The target is a DUF3168 domain-containing protein from Micrococcaceae.

Target sequence: MIKEHYDAVKALLPGTVRVHMWNVPADPVYPYVVLWGDLGEESSGGPDGDSLRDDPDVLSIRIRATYVGLNGDSMLIVARNARAALNRKTPVVAGWHPNPLRQAVLMDGQVDTDVTLTGGGNPTYAVDEFALVSHKL

Starting minibinder sequence: QRPPSIMDFFARLNEIAQGFPPEDRRAYREALSDFYRQLFNNAFSPSAQLDLLIDFFEALDERFGRRFRAFRRLLSRALDFLRRQRRQ

The predicted pose of the binder on its target:
Amino acid sequence: MIKEHYDAVKALLPGTVRVHMWNVPADPVYPYVVLWGDLGEESSGGPDGDSLRDDPDVLSIRIRATYVGLNGDSMLIVARNARAALNRKTPVVAGWHPNPLRQAVLMDGQVDTDVTLTGGGNPTYAVDEFALVSHKL
Amino acid sequence: QRPPSIMDFFARLNEIAQGFPPEDRRAYREALSDFYRQLFNNAFSPSAQLDLLIDFFEALDERFGRRFRAFRRLLSRALDFLRRQRRQ
């Protein structure tokens, strides 16, 4: 059910926002958002705590969004659009009741010195974390 | 046929690992937890995330691949996919 929750979070983002799930192409089109983060922690509330096998009734995910632009202004625009679509919004997953996403800023802005743009210079990125808690219906 | 995503590979790996013996399921969950800690503490840029994913899938293959053939086959596909992403 982790994948379905990630897909539902992606679905909140408007179609005009370019989104990648974890992996980004070597020559990406800027600006973009990459969704990544927690790969699964499921709780059945049972004493064994083995969420991989059990029928879990609570799912807790920390999803990070990395906003990337050619420069700080481009990055801030895509970040603003993504934040507006995600913060305090509730993803829809069949058979589950997710709580509204709660944003936390992890990194306000960083030049990515590992990447050199075609015209010279470096892209800028910022990172948010969104807490997602979901209960089985 | 759409291209696979990393989440598709994780969902399938988790499904196979649900069939592991209890000790191996626990070991797999511990490996995931350790990976999450590394990821959340160290891999903020997209290229760092990709490198850490490759390292993690290689570690999973080393630990579980010999014993669980379906798991190894899926890991090989995931690693081929990820390594191609680095070249593109």

The structures and binding effects described here, however plausible, are computed rather than measured.

## Candidate 1

Substituting Y to Q at position 36 and L to N at position 53 brings a predicted loss in complex formation. In the starting binder, Y36 lies against target D38 and L39 and hydrogen-bonds to the latter's backbone, while L53 rests on target W22. The candidate has no reliable modelled pose. Both substitutions remove nonpolar surface, but their effects cannot be separated. The starting design stays.

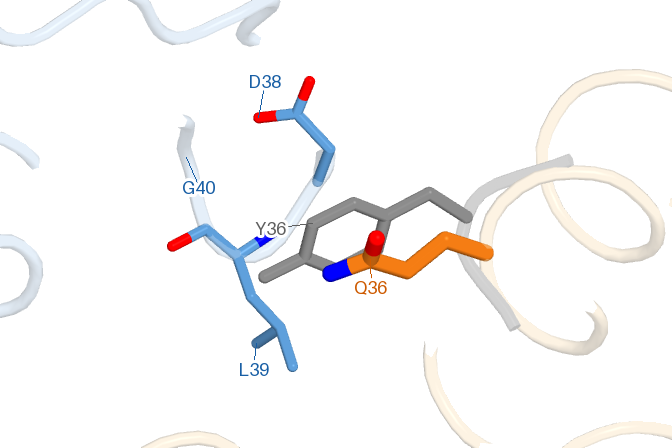
Y to Q at position 36 near target D38, L39 and G40, with the old side chain gray, the new one orange and target residues blue. In every panel, a dashed line is a polar contact in that particular model; the text follows the consensus of the predictions, so the two can differ.

## Candidate 2

Checked in silico, A to P at position 43 with F to Y at position 44 looks like an upgrade. Binder A43 only grazes target W36, whereas P43 settles against target M107 and V127. It takes over this hydrophobic patch from binder F44, whose replacement only brushes target Y125 and V127. Proline may also stiffen the loop. Both substitutions are kept.

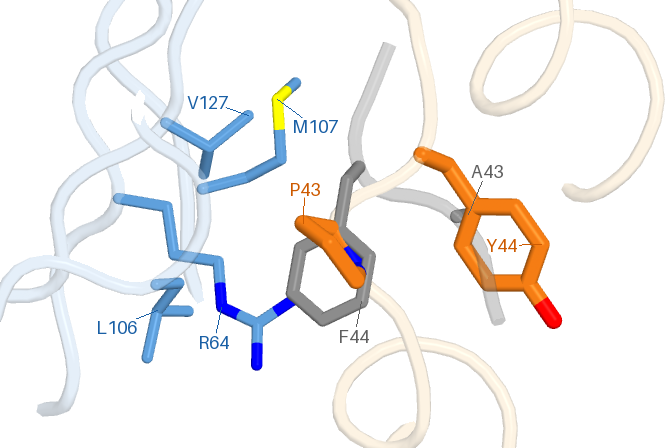
A to P at position 43 and F to Y at position 44 near target M107 and V127, with the old binder laid onto the new pose.

## Candidate 3

After M to R at position 7, R to H at position 25 and F to T at position 81, predicted binding is far worse than that of the best design so far. Beforehand, binder M7 meets target K3, Y6 and W22, binder R25 pairs with target D50, and binder F81 touches target N23. No dependable pose emerges, although a positive charge beside target K3 is one plausible liability.

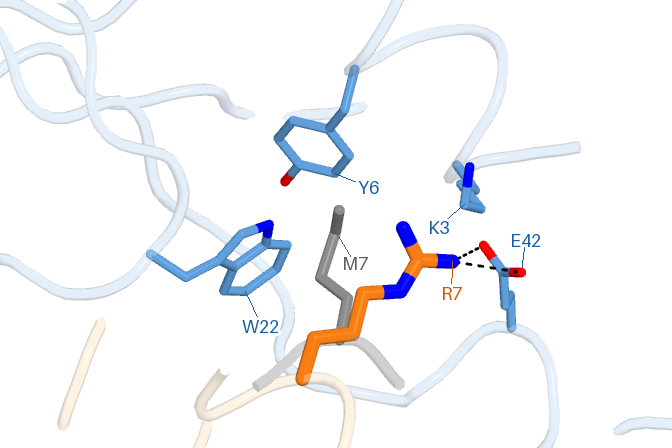
M to R at position 7, with target K3, Y6 and W22.

## Candidate 4

The change of M to L at position 7 and A to L at position 11 is predicted to help binding. In the binder's first helix, L7 preserves the contacts with target K3, Y6 and W22, and L11 reaches target I2, where alanine has no steady partner. Binder D8 also gains a salt bridge to target K3. A broader hydrophobic face may explain the gain, and both leucines are carried forward.

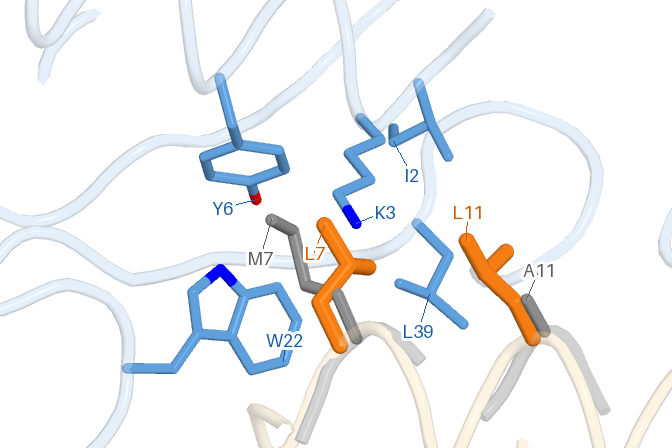
M to L at position 7 and A to L at position 11, with target I2, K3, Y6 and W22.

## Candidate 5

Following F to R at position 40 and F to W at position 81, the target is expected to be bound less well than by the best design so far. Binder F40, in the second helix, covers target W36, G37, D38, R62 and R64. Arginine keeps the backbone hydrogen bond to target R64 but lies only against R62, which probably repels it. Binder W81 retains the contact with target N23.

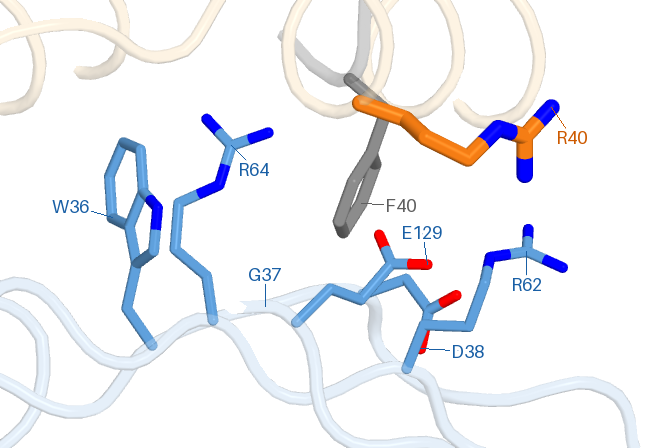
F to R at position 40, with target D38, R62 and R64.

## Candidate 6

With Q to L at position 18, Y to L at position 28 and F to T at position 40, modelled binding deteriorates sharply. Binder Q18 and Y28 both contact target L52, with Q18 also bonding to its backbone, while binder F40 occupies the patch around target R62. The candidate cannot be placed with confidence, perhaps because two sites are disturbed at once.

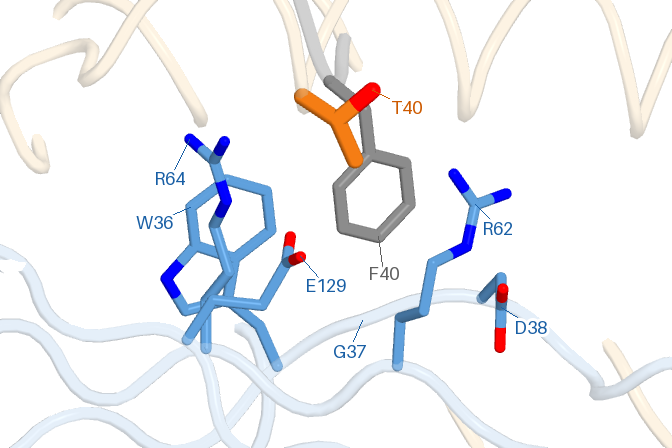
F to T at position 40, with target W36, D38, R62 and R64.

## Candidate 7

The computed consequence of L to N at position 32 and S to N at position 47 is a large loss in complex formation. Binder S47 hydrogen-bonds to target D112, whereas N47 merely skims target V115. Neither residue at binder position 32 touches the target steadily, so any cost there may come from weakening the binder's own fold. Binder L11 also leaves target I2.

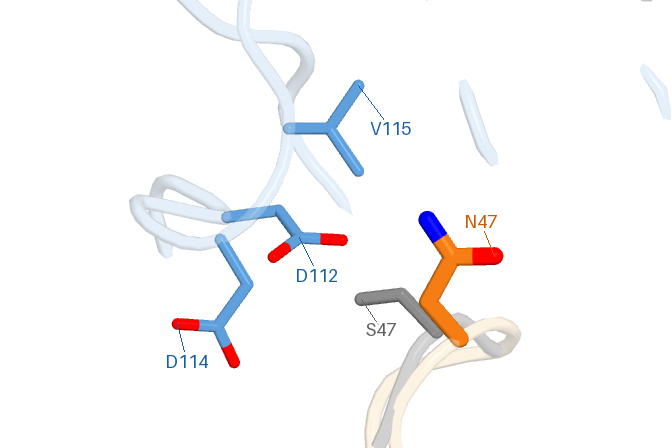
S to N at position 47, with target D112, D114 and V115.

## Candidate 8

In silico, Y to Q at position 36 with D to R at position 51 appears to improve the binder. Binder Q36 gives up tyrosine's contact with target D38 but stays against target L39 and hydrogen-bonds to its backbone. Binder R51 forms a salt bridge with target D114, where aspartate has no lasting contact, plausibly complementing this acidic loop. Both are kept. Since Q36 is tolerated here, the loss in candidate 1 may stem from position 53.

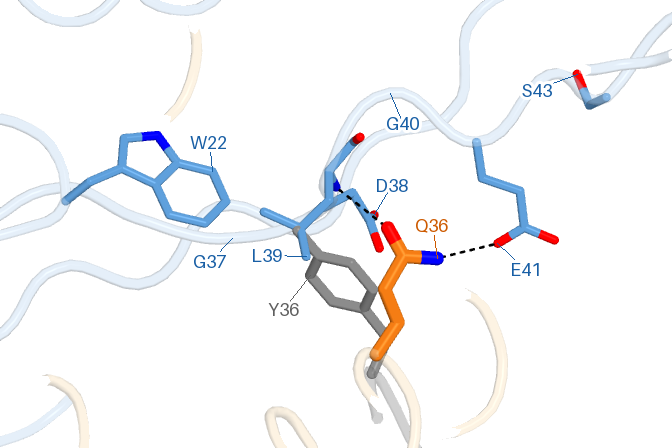
Y to Q at position 36, with target G37, D38, L39 and G40.

## Candidate 9

After S to G at position 45 and P to E at position 46, computed binding falls far below that of the best design so far. Binder G45 keeps little of serine's contact with target Y125. Binder P46, at the start of the third helix, sits on target T66 and V68, while glutamate meets target V24 instead. A looser backbone and a charge on a largely nonpolar surface may both contribute.

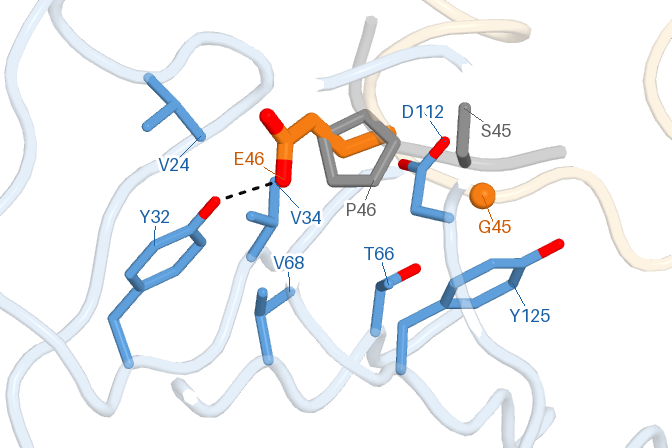
S to G at position 45 and P to E at position 46, with target V24, T66, V68 and Y125.

## Candidate 10

Changing L to W at position 7 and Q to I at position 85 hurts predicted binding. Binder W7 keeps leucine's partners and adds target L39, but neighbouring binder D8 loses its salt bridge to target K3, possibly through crowding. Binder I85 touches target P25, replacing glutamine's contact with target V24 and its main-chain hydrogen bond to target A26.

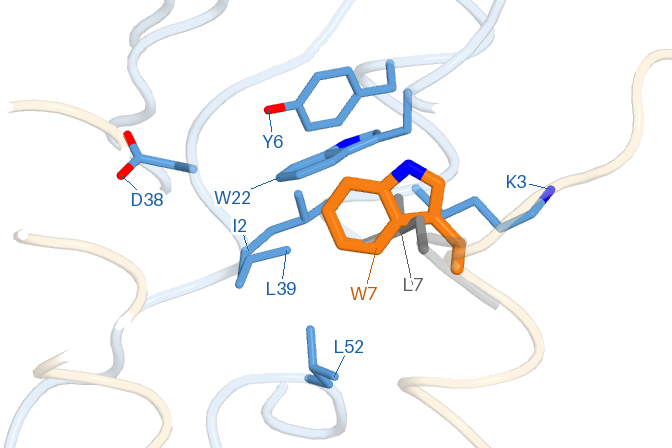
L to W at position 7, with target I2, K3, Y6, W22 and L39.

## Candidate 11

Following I to L at position 6, F to I at position 35 and P to K at position 43, the target is predicted to be bound much more weakly. Binder L6 still meets target W22, but I35 loses phenylalanine's contact with target L39. Binder K43 stays on target M107, trades V127 for L106 and adds a backbone hydrogen bond to target Y125. Binder Q49 loses its hydrogen bonds to target W22 and W36, suggesting that the disturbance spreads.

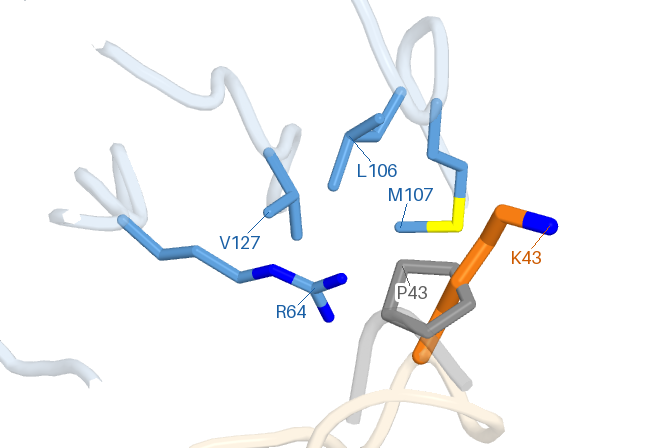
P to K at position 43, with target L106, M107 and V127.

## Candidate 12

For L to F at position 7 and F to Y at position 40, modelled binding deteriorates relative to the best design so far. Binder F7 exchanges target I2 for M21. Binder Y40 keeps phenylalanine's packing and adds hydrogen bonds to target D38 and R62, but loses the backbone bond to target R64. The new bonds may not repay the cost of burying a hydroxyl, though position 7 could equally be responsible.

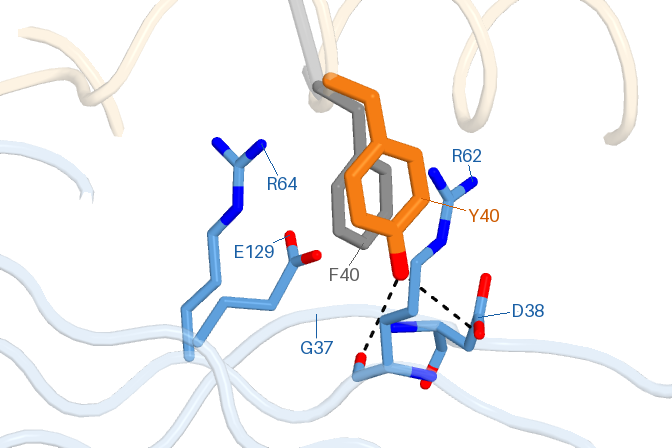
F to Y at position 40, with target G37, D38, R62 and R64.

## Candidate 13

Substituting L to F at position 11 and P to K at position 46 gives a large predicted loss in complex formation. In the best design so far, binder L11 rests on target K3, and binder P46 on target T66 and V68. Without a trustworthy new pose, contacts cannot explain the result, but it echoes candidate 9, where a charged residue also replaces this proline.

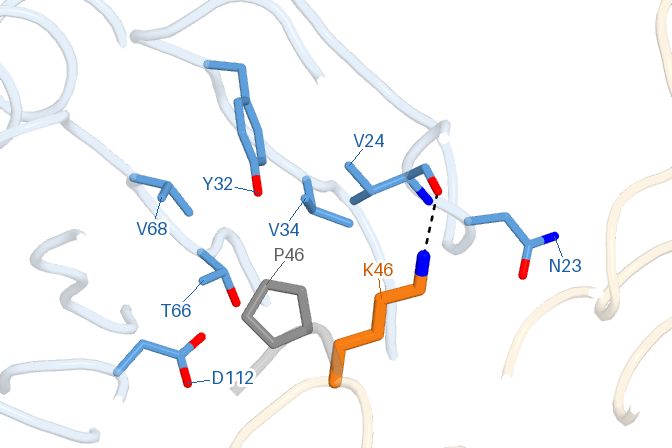
P to K at position 46, with target V24, Y32, T66 and V68.

## Candidate 14

Assessed computationally, R to P at position 29 with S to F at position 45 looks like a severe downgrade. Binder R29 only skirts target G49, D50 and S51, while binder S45 lies against target Y125. No convincing complex is obtained. Proline could break the second helix, and phenylalanine may be too bulky for serine's place.

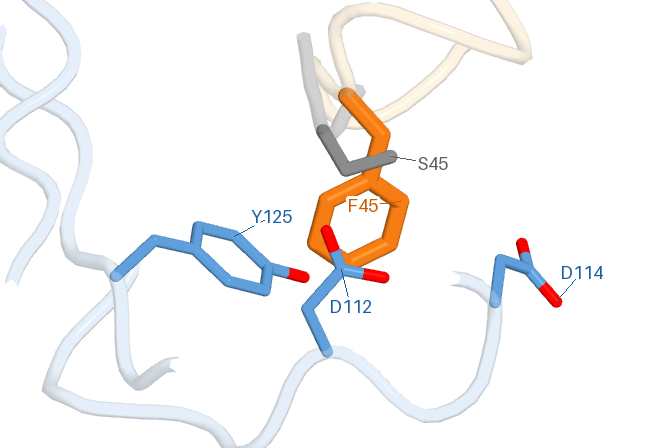
S to F at position 45, with target D112, D114 and Y125.

## Candidate 15

After F to I at position 10, Q to I at position 18 and R to I at position 86, predicted binding exceeds that of the best design so far. Binder I18 extends glutamine's contact with target L52 to R53, suggesting that a nonpolar side chain suits this loop. Binder I10 still meets target L39, and I86 remains marginal at target A26. Binder Q85 also gains a hydrogen bond to target N23. All three substitutions are retained, with credit unresolved.

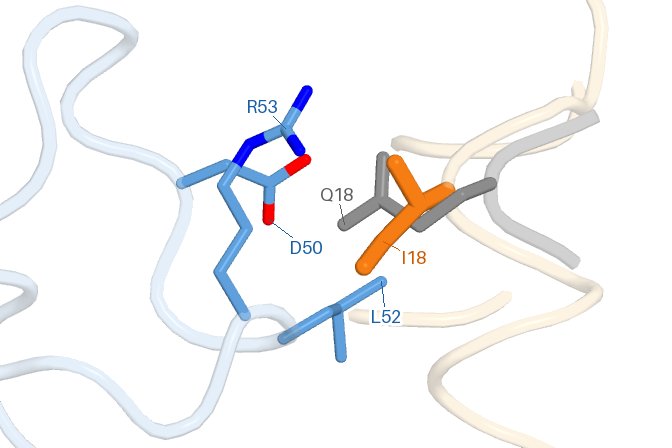
Q to I at position 18, with target D50, L52 and R53.

## Candidate 16

The change of F to P at position 35 and F to Q at position 40 is expected to hurt binding greatly. Binder P35 loses the contact with target L39, and Q40 scarcely reaches target R62 and R64, where phenylalanine packs broadly. Binder Q36 also lets go of target L39, consistent with proline distorting the second helix.

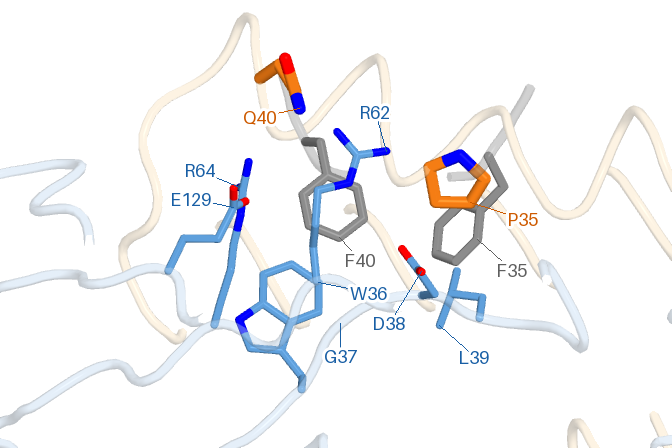
F to P at position 35 and F to Q at position 40, with target D38, L39, R62 and R64.

## Candidate 17

Following F to D at position 40, P to G at position 43 and Q to S at position 85, the target is predicted to be bound better. Binder D40 replaces aromatic packing with salt bridges to target R62 and R64 and keeps the backbone bond to R64. This attraction may outweigh the nearby like charge of target D38. Binder G43 leaves target M107 and V127, which binder Y44 covers. Binder S85 trades target N23 for contact with P25 and a hydrogen bond to the V24 backbone. All three are kept.

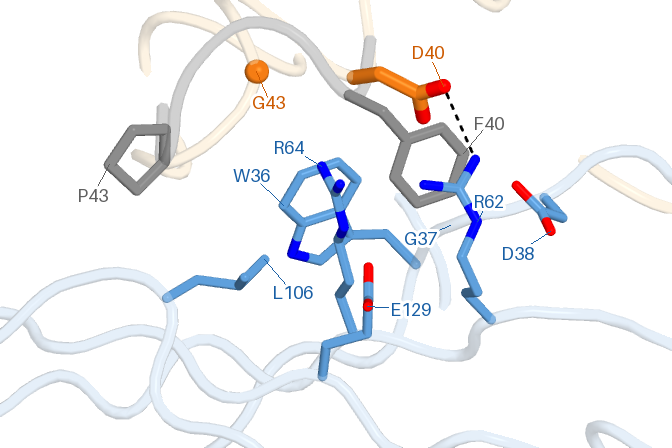
F to D at position 40 and P to G at position 43, with target W36, D38, R62 and R64.

## Candidate 18

With I to L at position 10 and Y to G at position 44, computed binding deteriorates steeply. Binder L10 still touches target L39. Binder G44 keeps the backbone hydrogen bond to target T66 but loses tyrosine's packing against target W36, M107 and V127. In the first helix, binder L11 leaves target I2 and D54, and binder N14 leaves target L52. Either region could account for the loss.

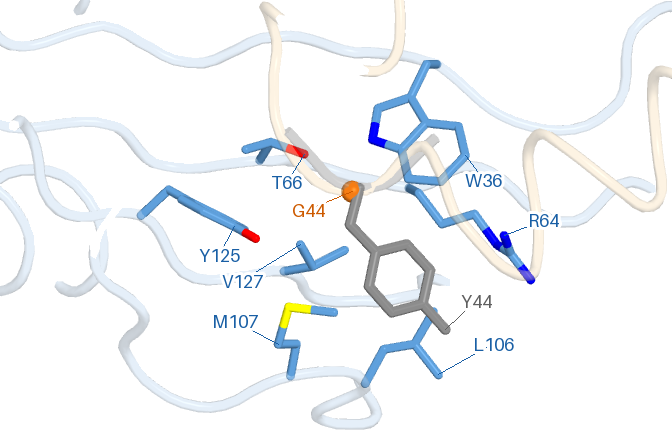
Y to G at position 44, with target W36, T66, M107 and V127.

## Candidate 19

Substituting S to G at position 5, Y to G at position 44 and Q to L at position 49 brings a predicted gain in complex formation. Binder position 5 has no stable target contact before or after, and G44 again keeps only its backbone bond to target T66. Binder L49, however, spans target W22 and W36, where glutamine meets only W36, and binder N42 also reaches that residue. This packing may compensate for the missing tyrosine, so the effect of G44 seems to depend on its accompanying substitutions. All three are kept.

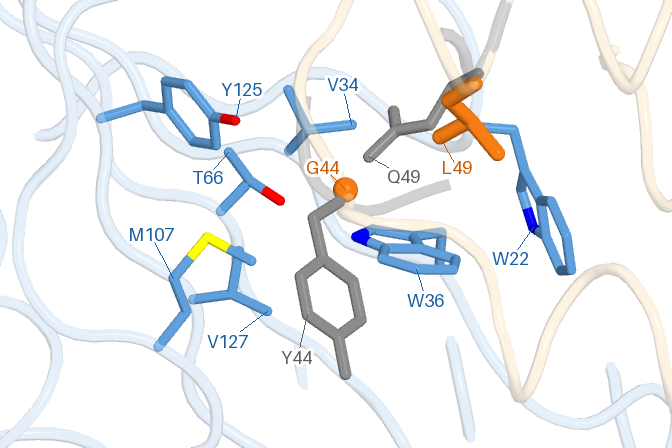
Y to G at position 44 and Q to L at position 49, with target W22, W36 and T66.

## The resulting design

Candidate 19 is the best design overall, with a confidently modelled interface and far better predicted binding than the start. It accumulates the substitutions of candidates 2, 4, 8, 15, 17 and 19, with glycines superseding binder P43 and Y44.

Final sequence: QRPPGILDFILRLNEIAIGFPPEDRRAYREALSDFQRQLDNNGGSPSALLRLLIDFFEALDERFGRRFRAFRRLLSRALDFLRRSIRQ

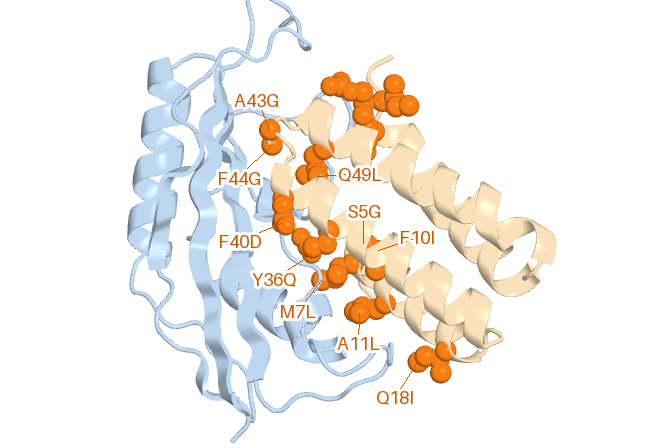
The whole final complex, with the target pale blue, the binder pale orange and side chains that differ from the start as orange spheres.

## What the target asks of a binder

The predictions favor hydrophobic cover for target W22, supplied by binder I6, L39, L49 and L53, with L39 and L49 also covering target W36. They favor leucines at binder positions 7 and 11 against target I2, K3 and Y6, binder I18 and Y28 against target L52, and binder F35 against target L39. A small residue at binder position 45 and proline at 46 appear to suit target Y125 and the surface around V24, Y32 and V68.

Around this packing, the favored charges are complementary: binder D8, D40 and R51 pair with target K3, R62 and D114, respectively. Binder Q36 and S85 supply side-chain hydrogen bonds, and the backbone at binder positions 40 and 44 bonds to target R64 and T66.

The predictions disfavor candidates with proline within the second helix, arginine or aromatics at binder position 7, a charge at 46, asparagine at 32, 47 or 53, or arginine or a neutral polar residue at 40. Because every candidate combines substitutions, these preferences remain inferences about residues in context.